# Shaping a helical minibinder against a Sel1 repeat protein

A tyrosine offers its broad ring to the binder at one end of this site, close to a charged arginine. The target is a Sel1 repeat family protein from Bradyrhizobium, possibly a single domain of it, and the binder is a 94-residue minibinder with three helices. All structures and binding effects here are model predictions, and experiments might show otherwise.

Target sequence: MRADSVSVARSAYARGDFVRAVRVLTPLALHGDPRAQAMLGFMYENGFGTPQAYEVASDLYCQAATAGNPFGQAMLGLMYDKGHGVPQDVVLAYKWLNLAAGRASPAQRSYYLRLRNAVASKMSTSQIAQGQALALNWAPGQF

Starting binder: DEDEDEDEDDDEEFFEEMEEMLEELLEEVKDDNDSELEIEVLVLFFKLQFFKELFNDGDGDDELKLILRAAYKQLLKEIIELKEKYKKKRKKKK

Modelled complex:
């Protein structure tokens, strides 16, 4: 039973680090830091240092995405693909994944495009055209 | 040295190892034409790239590095679990 007590102590340590991460990231995200918003969104999506909450995660990803953060854009797209924290919408999923691919380095662009195309494989041609139009009309600072 | 666990060379090598694991898996799932599994692998790849960038930008902030190390250790667990899931799925199809 002493091994069980040591295990519990180690788990509390790891959990303590995540709680501290949420406390550090929260004011940064509130002040508009897109990296902090995306990371905090990740913490809420997975329940790291906080009870899991898809609605909070999608909102934080949305803030990062509208600021032009490509990770936030890709994660927001996936939230729309799965309907996590937002109503499922493959057209919006395509929009945000397409924008993320556009901001990717040349070395990483193929991976972003593979993700977008995987989502596109379940979309009609009309839906893809709608997603492309939304991405073309997008500018930083707007949804 | 004890500083090796927090040495940037050790962290870079760790990121490279995880990248290799994901790239290998990504090539394997490409042949199976399974878009849902491909999305799962790509999500982990993008999460890894995000942590790598954030870790490299966290110059001299030891508290931030500790937080990031905990997060990417969890990501490694997810990568290993996904590899095992794919291995089992591949066996059932054959």

Each design makes one or more replacements in the parent, meaning the best binder so far, and is compared with it.

## 1. L26F and L68T

Problem: What do L26F in binder helix 1 and L68T in helix 3 do together?

Solution: The predicted effect is negative, so the parent stays. Binder L26 originally lies against target Y111 and R114, with a backbone hydrogen bond to the arginine, while L68 grazes target M39. The new design has no reliable pose, so neither the bulkier ring nor the smaller, polar threonine can be singled out.

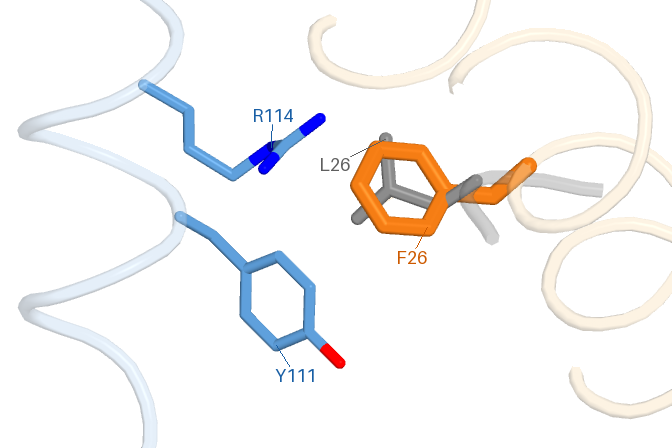
L26F beside target Y111 and R114, with the old side chain gray, the new one orange and target residues blue. Only one of the repeated predictions is pictured each time, with dashes for its possible hydrogen bonds; a bond that most other predictions lack is treated as absent in the text.

## 2. I39V

Problem: How does the binder respond to I39V, which removes one carbon in helix 2?

Solution: It is predicted to bind worse, and valine is dropped. Binder I39 rests on target L115 and A118. Valine may fill this nonpolar patch less well, although the variant's placement is too uncertain to confirm that.

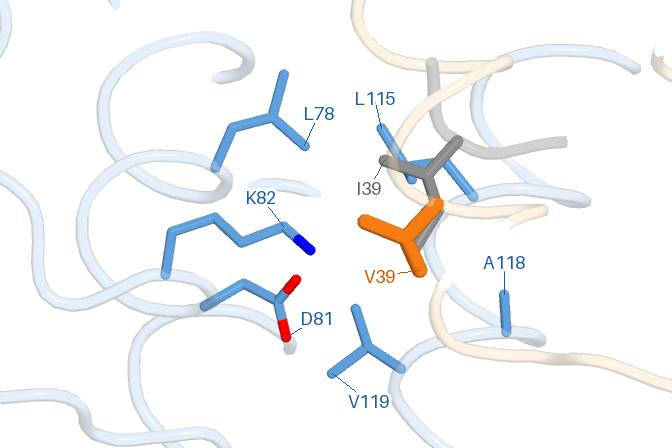
I39V with target L78, L115, A118 and V119.

## 3. V43T and K47G

Problem: What follows from pairing V43T with K47G in helix 2?

Solution: The score is about level, and the parent stands. Binder T43 touches target L78 just as valine does. Glycine gives up the lysine's packing against target F42 and only brushes target F71. The replacements could each be neutral or could cancel.

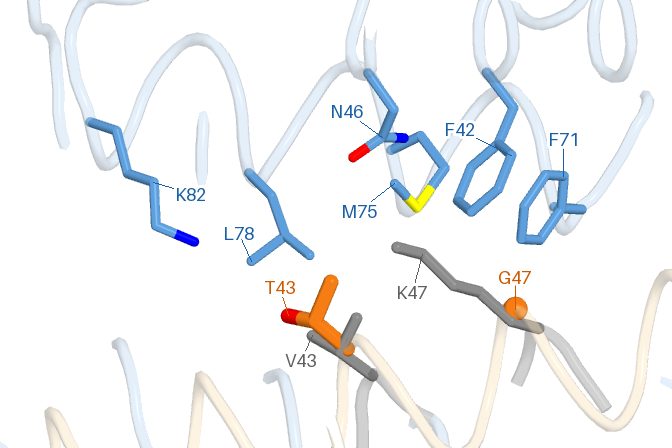
K47G and V43T with target F42, F71, M75 and L78.

## 4. E38Y, D57Q and I67W

Problem: What happens with E38Y in helix 2, D57Q in the following loop and I67W in helix 3?

Solution: They are expected to hurt greatly and are discarded. In the parent, binder E38 and D57 form salt bridges with target R114 and R35, and I67 meets target A21. Lost charges or a crowded tryptophan could be responsible, but no dependable pose emerges to tell them apart.

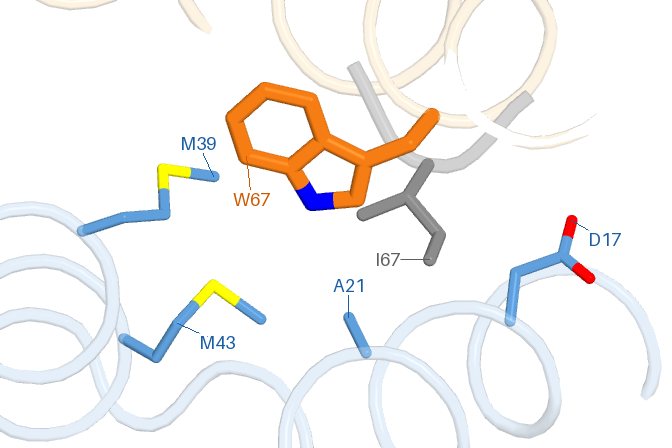
I67W laid onto the parent's pose, near target D17, A21, M39 and M43.

## 5. L42M

Problem: Can methionine stand in for leucine through L42M in helix 2?

Solution: The design is far inferior by the score, so leucine stays. Binder L42 nestles among target Y111, R114 and L115. The variant cannot be placed with confidence, but the result suggests that leucine's branched shape matters as well as its hydrophobicity.

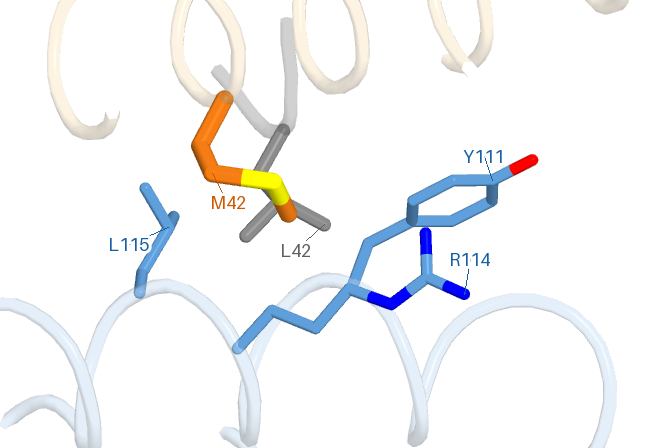
L42M with target Y111, R114 and L115.

## 6. V43T

Problem: What does V43T do alone?

Solution: It is predicted to stabilize the complex, and this design becomes the parent. Threonine has valine's shape with a hydroxyl in place of a methyl, and it keeps the contact with target L78. The gains lie nearby: binder K47 adds a salt bridge to target E45 and packing on M75, while binder E38 settles against target R114. A small adjustment of the helix may explain this, and K47G probably masked the benefit in design 3.

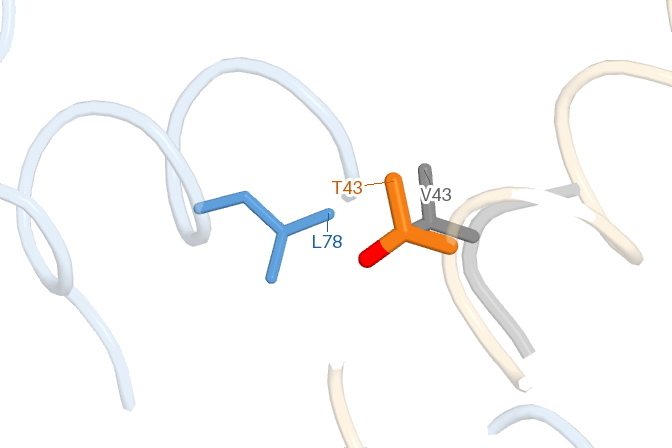
V43T beside target L78.

## 7. L26E

Problem: What comes of placing an acid in helix 1 with L26E?

Solution: The design is predicted to bind worse and is set aside. Glutamate trades leucine's contacts with target Y111 and R114 for a salt bridge to R114. The pose shifts, bringing binder F46 onto target F71 and A74, but binder E38 loses R114 and I39 loses target L115. The new bridge apparently fails to repay those losses in this parent.

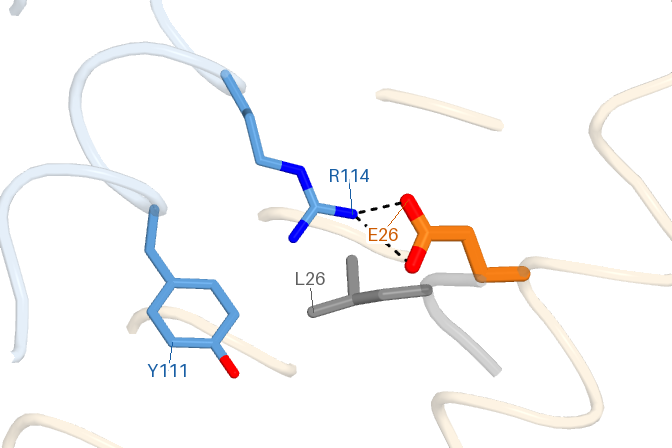
L26E with target Y111 and R114.

## 8. F46A and F50W

Problem: How does helix 2 fare when F46A shrinks one side chain and F50W enlarges another?

Solution: The predicted effect is positive, and both are carried forward. Binder F46 lies on target Y111, Y112 and L115, whereas A46 keeps Y112 and makes a backbone hydrogen bond to target Q108. Binder W50 retains phenylalanine's contacts with target A38, M39 and F71 and adds F42.

Binder Q49 also reaches target Y111, and E53 hydrogen-bonds to target S105, while binder L26 largely lets go. Alanine may let the helix approach as tryptophan covers more nonpolar surface, but their contributions are not separated.

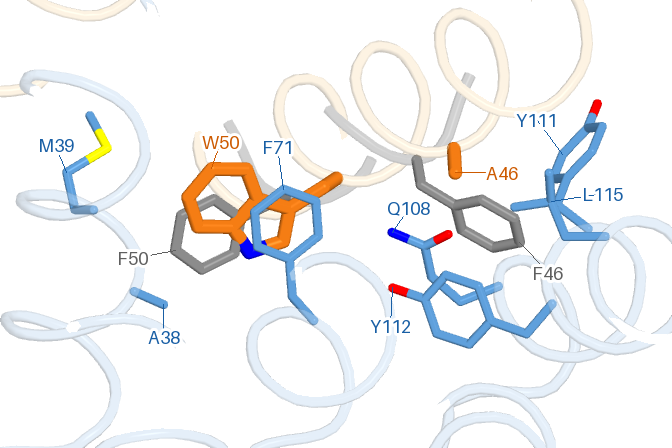
F50W and F46A with target A38, M39, F71, Q108, Y111 and Y112.

## 9. F45A and G60L

Problem: What is the effect of F45A in helix 2 with G60L in the loop?

Solution: The pair is expected to help and joins the parent. Binder A45 still touches target Y111, so that contact needs no ring. L60 reaches target M39, where glycine has no lasting contact. Binder D57 gains a salt bridge to target R35, and L64 meets target A21, though L66 leaves target Y13. Either replacement could supply the benefit.

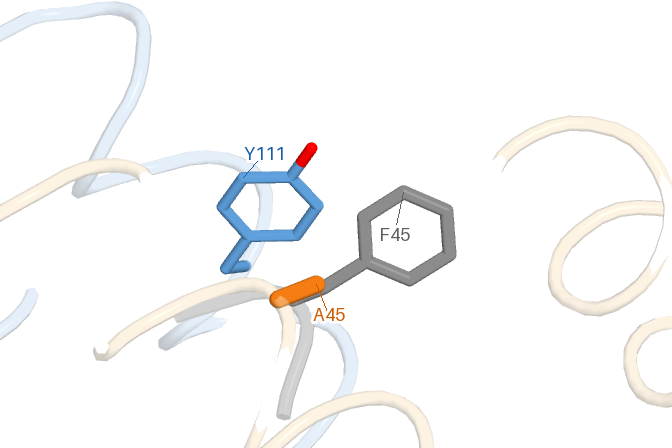
F45A beside target Y111.

## 10. L64I

Problem: Does moving a side-chain branch with L64I matter in helix 3?

Solution: The predicted effect is neutral, and leucine remains. The contact moves from target A21 to V24 and L25, and binder E63 no longer sits near the like-charged target D17. This nonpolar stretch seems to accept either shape.

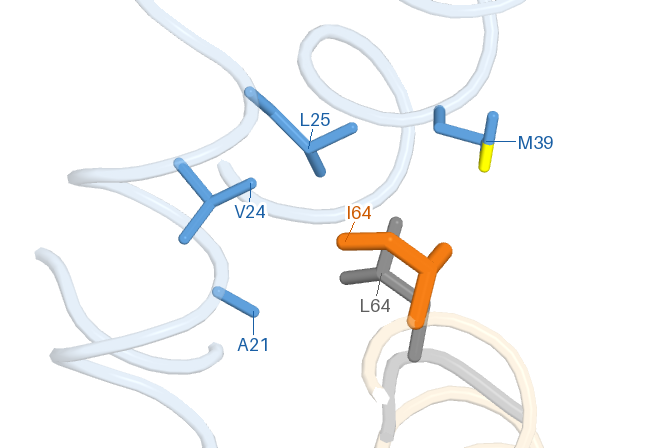
L64I with target A21, V24, L25 and M39.

## 11. E40Q, L42D and W50Y

Problem: What do E40Q, L42D and W50Y do to helix 2?

Solution: They are predicted to destabilize the complex severely, and none is kept. Binder Q40 loses glutamate's faint contact with target K82. D42 stays against target R114 and L115 and adds a salt bridge to R114, but puts a charge beside the nonpolar leucine. Y50 keeps target F71 while losing tryptophan's contacts with A38, M39 and F42. Reduced hydrophobic packing is a plausible cause, though no replacement is isolated.

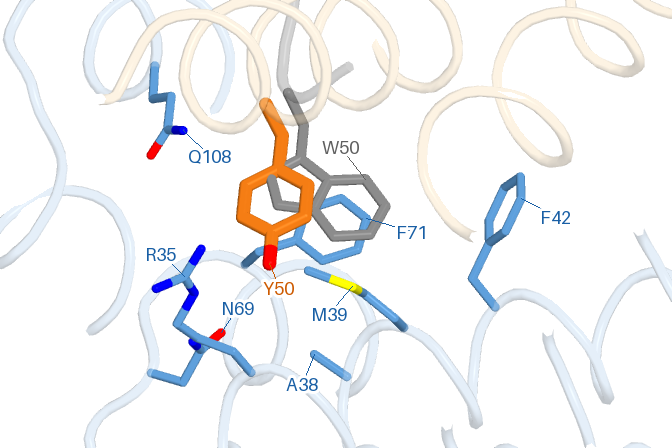
W50Y with target A38, M39, F42 and F71.

## 12. I39L and A46K

Problem: How does the binder take I39L and A46K, both in helix 2?

Solution: It is predicted to bind much worse, leaving the parent in place. Binder I39 fits against target L115, A118 and V119, and A46 sits close to target Q108, Y111 and Y112. Leucine changes the branching and lysine adds length and charge. Either might disturb the fit, but there is no trustworthy pose to inspect.

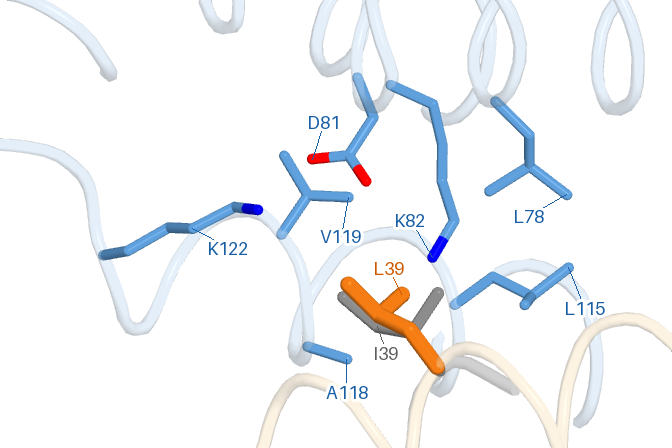
I39L with target L78, L115, A118 and V119.

## 13. A70L, A71F and L76K

Problem: What results from A70L, A71F and L76K in helix 3?

Solution: The design is superior by the score and becomes the parent. Binder L70 keeps alanine's contact with target F18 and adds Y13. Binder F71 lies on target M39, F42 and M43, where alanine meets F18, F42 and F48. Position 76 has no persistent target contact in either form.

Binder W50 exchanges target F42 for R35, and L60 leaves target M39. The larger side chains probably fill this aromatic and methionine-rich surface better, though the credit belongs to the set.

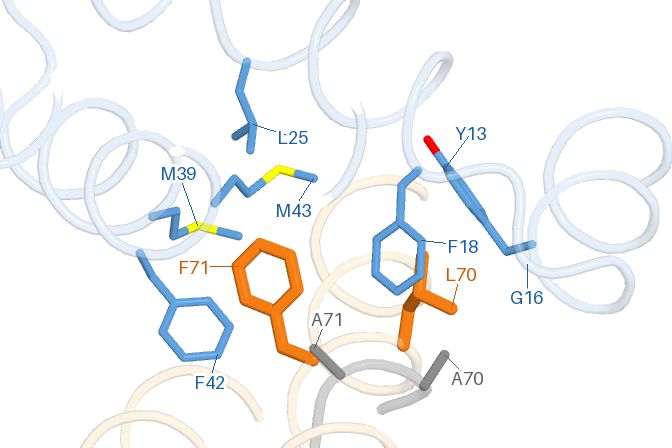
A71F and A70L with target Y13, F18, M39, F42 and M43.

## 14. L26E and K77E

Problem: How does L26E behave in this parent, together with K77E in helix 3?

Solution: Predicted binding is about the same, so neither is adopted. Binder L26 now only skims target Y111 and R114, and glutamate again bridges to R114. Position 77 stays clear of the target. Leucine has less to lose here than in design 7, which may explain the milder result.

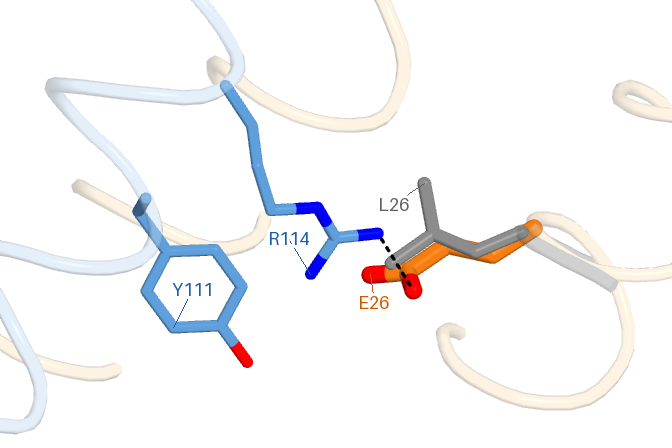
L26E near target Y111 and R114.

## 15. K73E and Q74A

Problem: What changes with K73E and Q74A in helix 3?

Solution: The score hardly moves, and the parent is retained. Binder position 73 makes no regular contact with either charge. A74 touches target F18 and F48 as glutamine does, suggesting that the amide adds little against these rings.

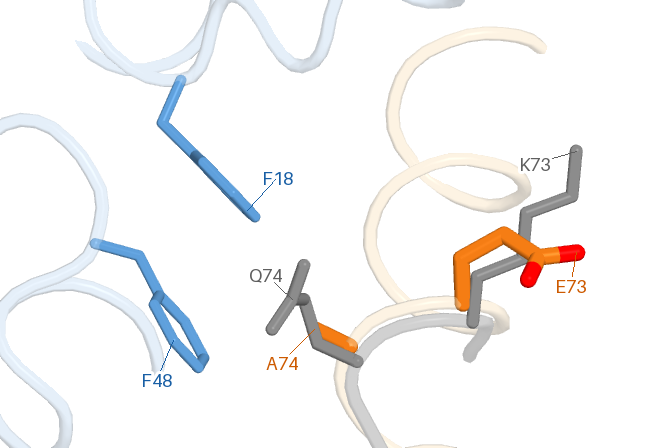
Q74A and K73E with target F18 and F48.

## 16. K47I and E78F

Problem: What does the hydrophobic pair K47I in helix 2 and E78F in helix 3 do?

Solution: It is expected neither to help nor to hurt, and is not kept. Binder I47 preserves lysine's packing on target F42, F71 and M75 but loses the salt bridge to target E45. F78 rests on target N46 and F48, which glutamate scarcely reaches. Binder E36 also loses its bridge to target K82, so added packing may balance lost charge pairs.

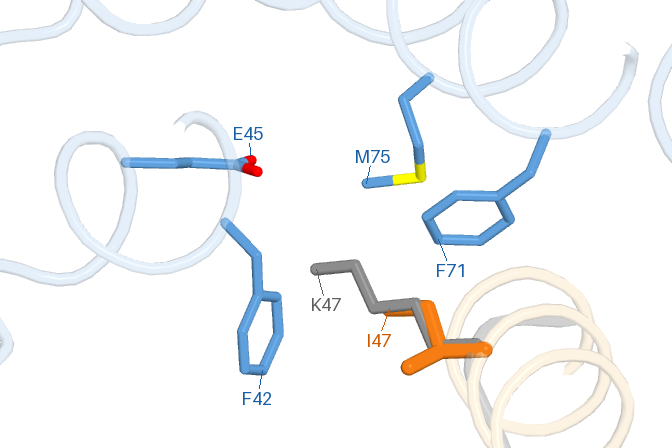
K47I with target F42, E45, F71 and M75.

## 17. D57E, L64M and I67E

Problem: How do D57E in the loop and L64M and I67E in helix 3 compare with the parent?

Solution: The design is inferior by the score and is dropped. Binder E57 maintains the bridge to target R35, but M64 loses leucine's contact with target L28. Binder I67 spans target Y13, A21, V24, L25 and M39, while E67 keeps only A21. A charge in this nonpolar hollow is a likely cost, although it is not tested alone.

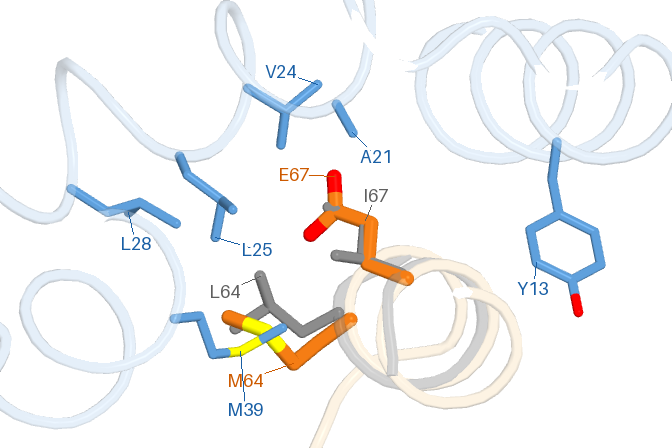
I67E and L64M with target Y13, A21, V24, L25, L28 and M39.

## 18. K87E

Problem: Does the charge reversal K87E, late in helix 3, make a difference?

Solution: Predicted binding is essentially unchanged, so lysine stays. Neither side chain engages the target. Binder L75 picks up a contact with target F42, with no evident benefit.

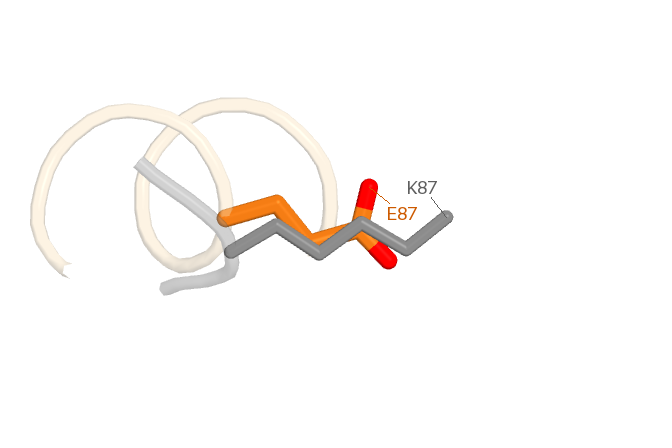
K87E, with no target residue close enough to be drawn.

## 19. L26E and E81K

Problem: What happens when L26E is paired with E81K in helix 3?

Solution: The predicted effect is again neutral, and the parent holds. Binder E26 turns leucine's slight contacts into a salt bridge with target R114, while position 81 remains off the interface. Binder A46 loses its backbone hydrogen bond to target Q108, which may offset the bridge.

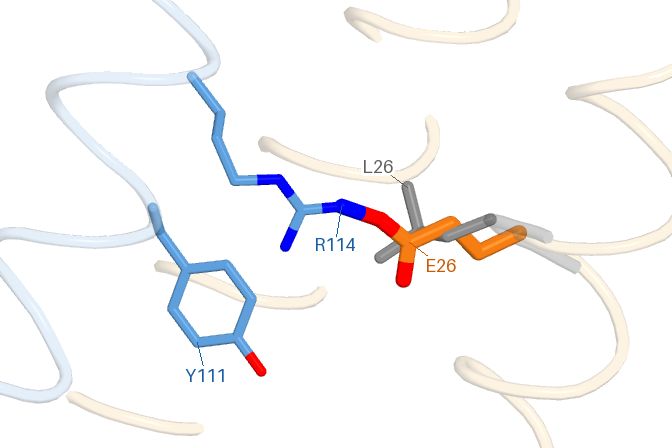
L26E alongside target Y111 and R114.

## The best design

Design 13 is the best overall, carrying V43T, F45A, F46A, F50W, G60L, A70L, A71F and L76K. It is predicted to bind far better than the starting binder, and its interface is modelled with confidence.

Final binder: DEDEDEDEDDDEEFFEEMEEMLEELLEEVKDDNDSELEIEVLTLAAKLQWFKELFNDGDLDDELKLILRLFYKQLKKEIIELKEKYKKKRKKKK

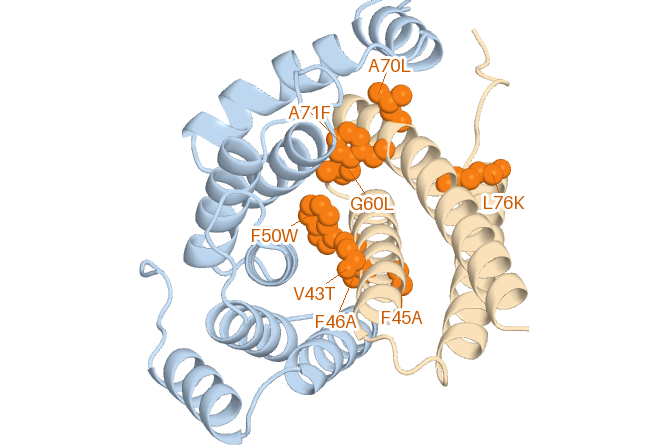
The final complex, with the target pale blue, the binder pale orange and side chains that differ from the start as orange spheres.

## What this target wants

Along binder helix 2, the predictions favor I39 and L42 against the patch around target L115, where even the conservative I39V and L42M are expected to hurt. They favor threonine at 43 beside target L78, small residues at 45 and 46 by target Y111 and Y112, and tryptophan at 50 over target A38, M39 and F71. Position 47 appears to need a side chain that can pack on target F42 and M75, such as lysine or isoleucine.

Along helix 3, the predictions favor hydrophobic side chains: leucine or isoleucine at 64, I67 by target A21 and L25, L70 on target Y13 and F18, and F71 on target M39, F42 and M43. Around this core, binder E36, K47, D57 and E63 pair with target K82, E45, R35 and R20, respectively. Several of these preferences come from grouped replacements and are less certain individually.

The predictions argue against giving up nonpolar packing for charge, as in the designs carrying D42 or E67, and against combining leucine at 39 with lysine at 46. An added salt bridge from position 26 to target R114 brings no predicted gain, and neither do the designs with charge reversals away from the interface.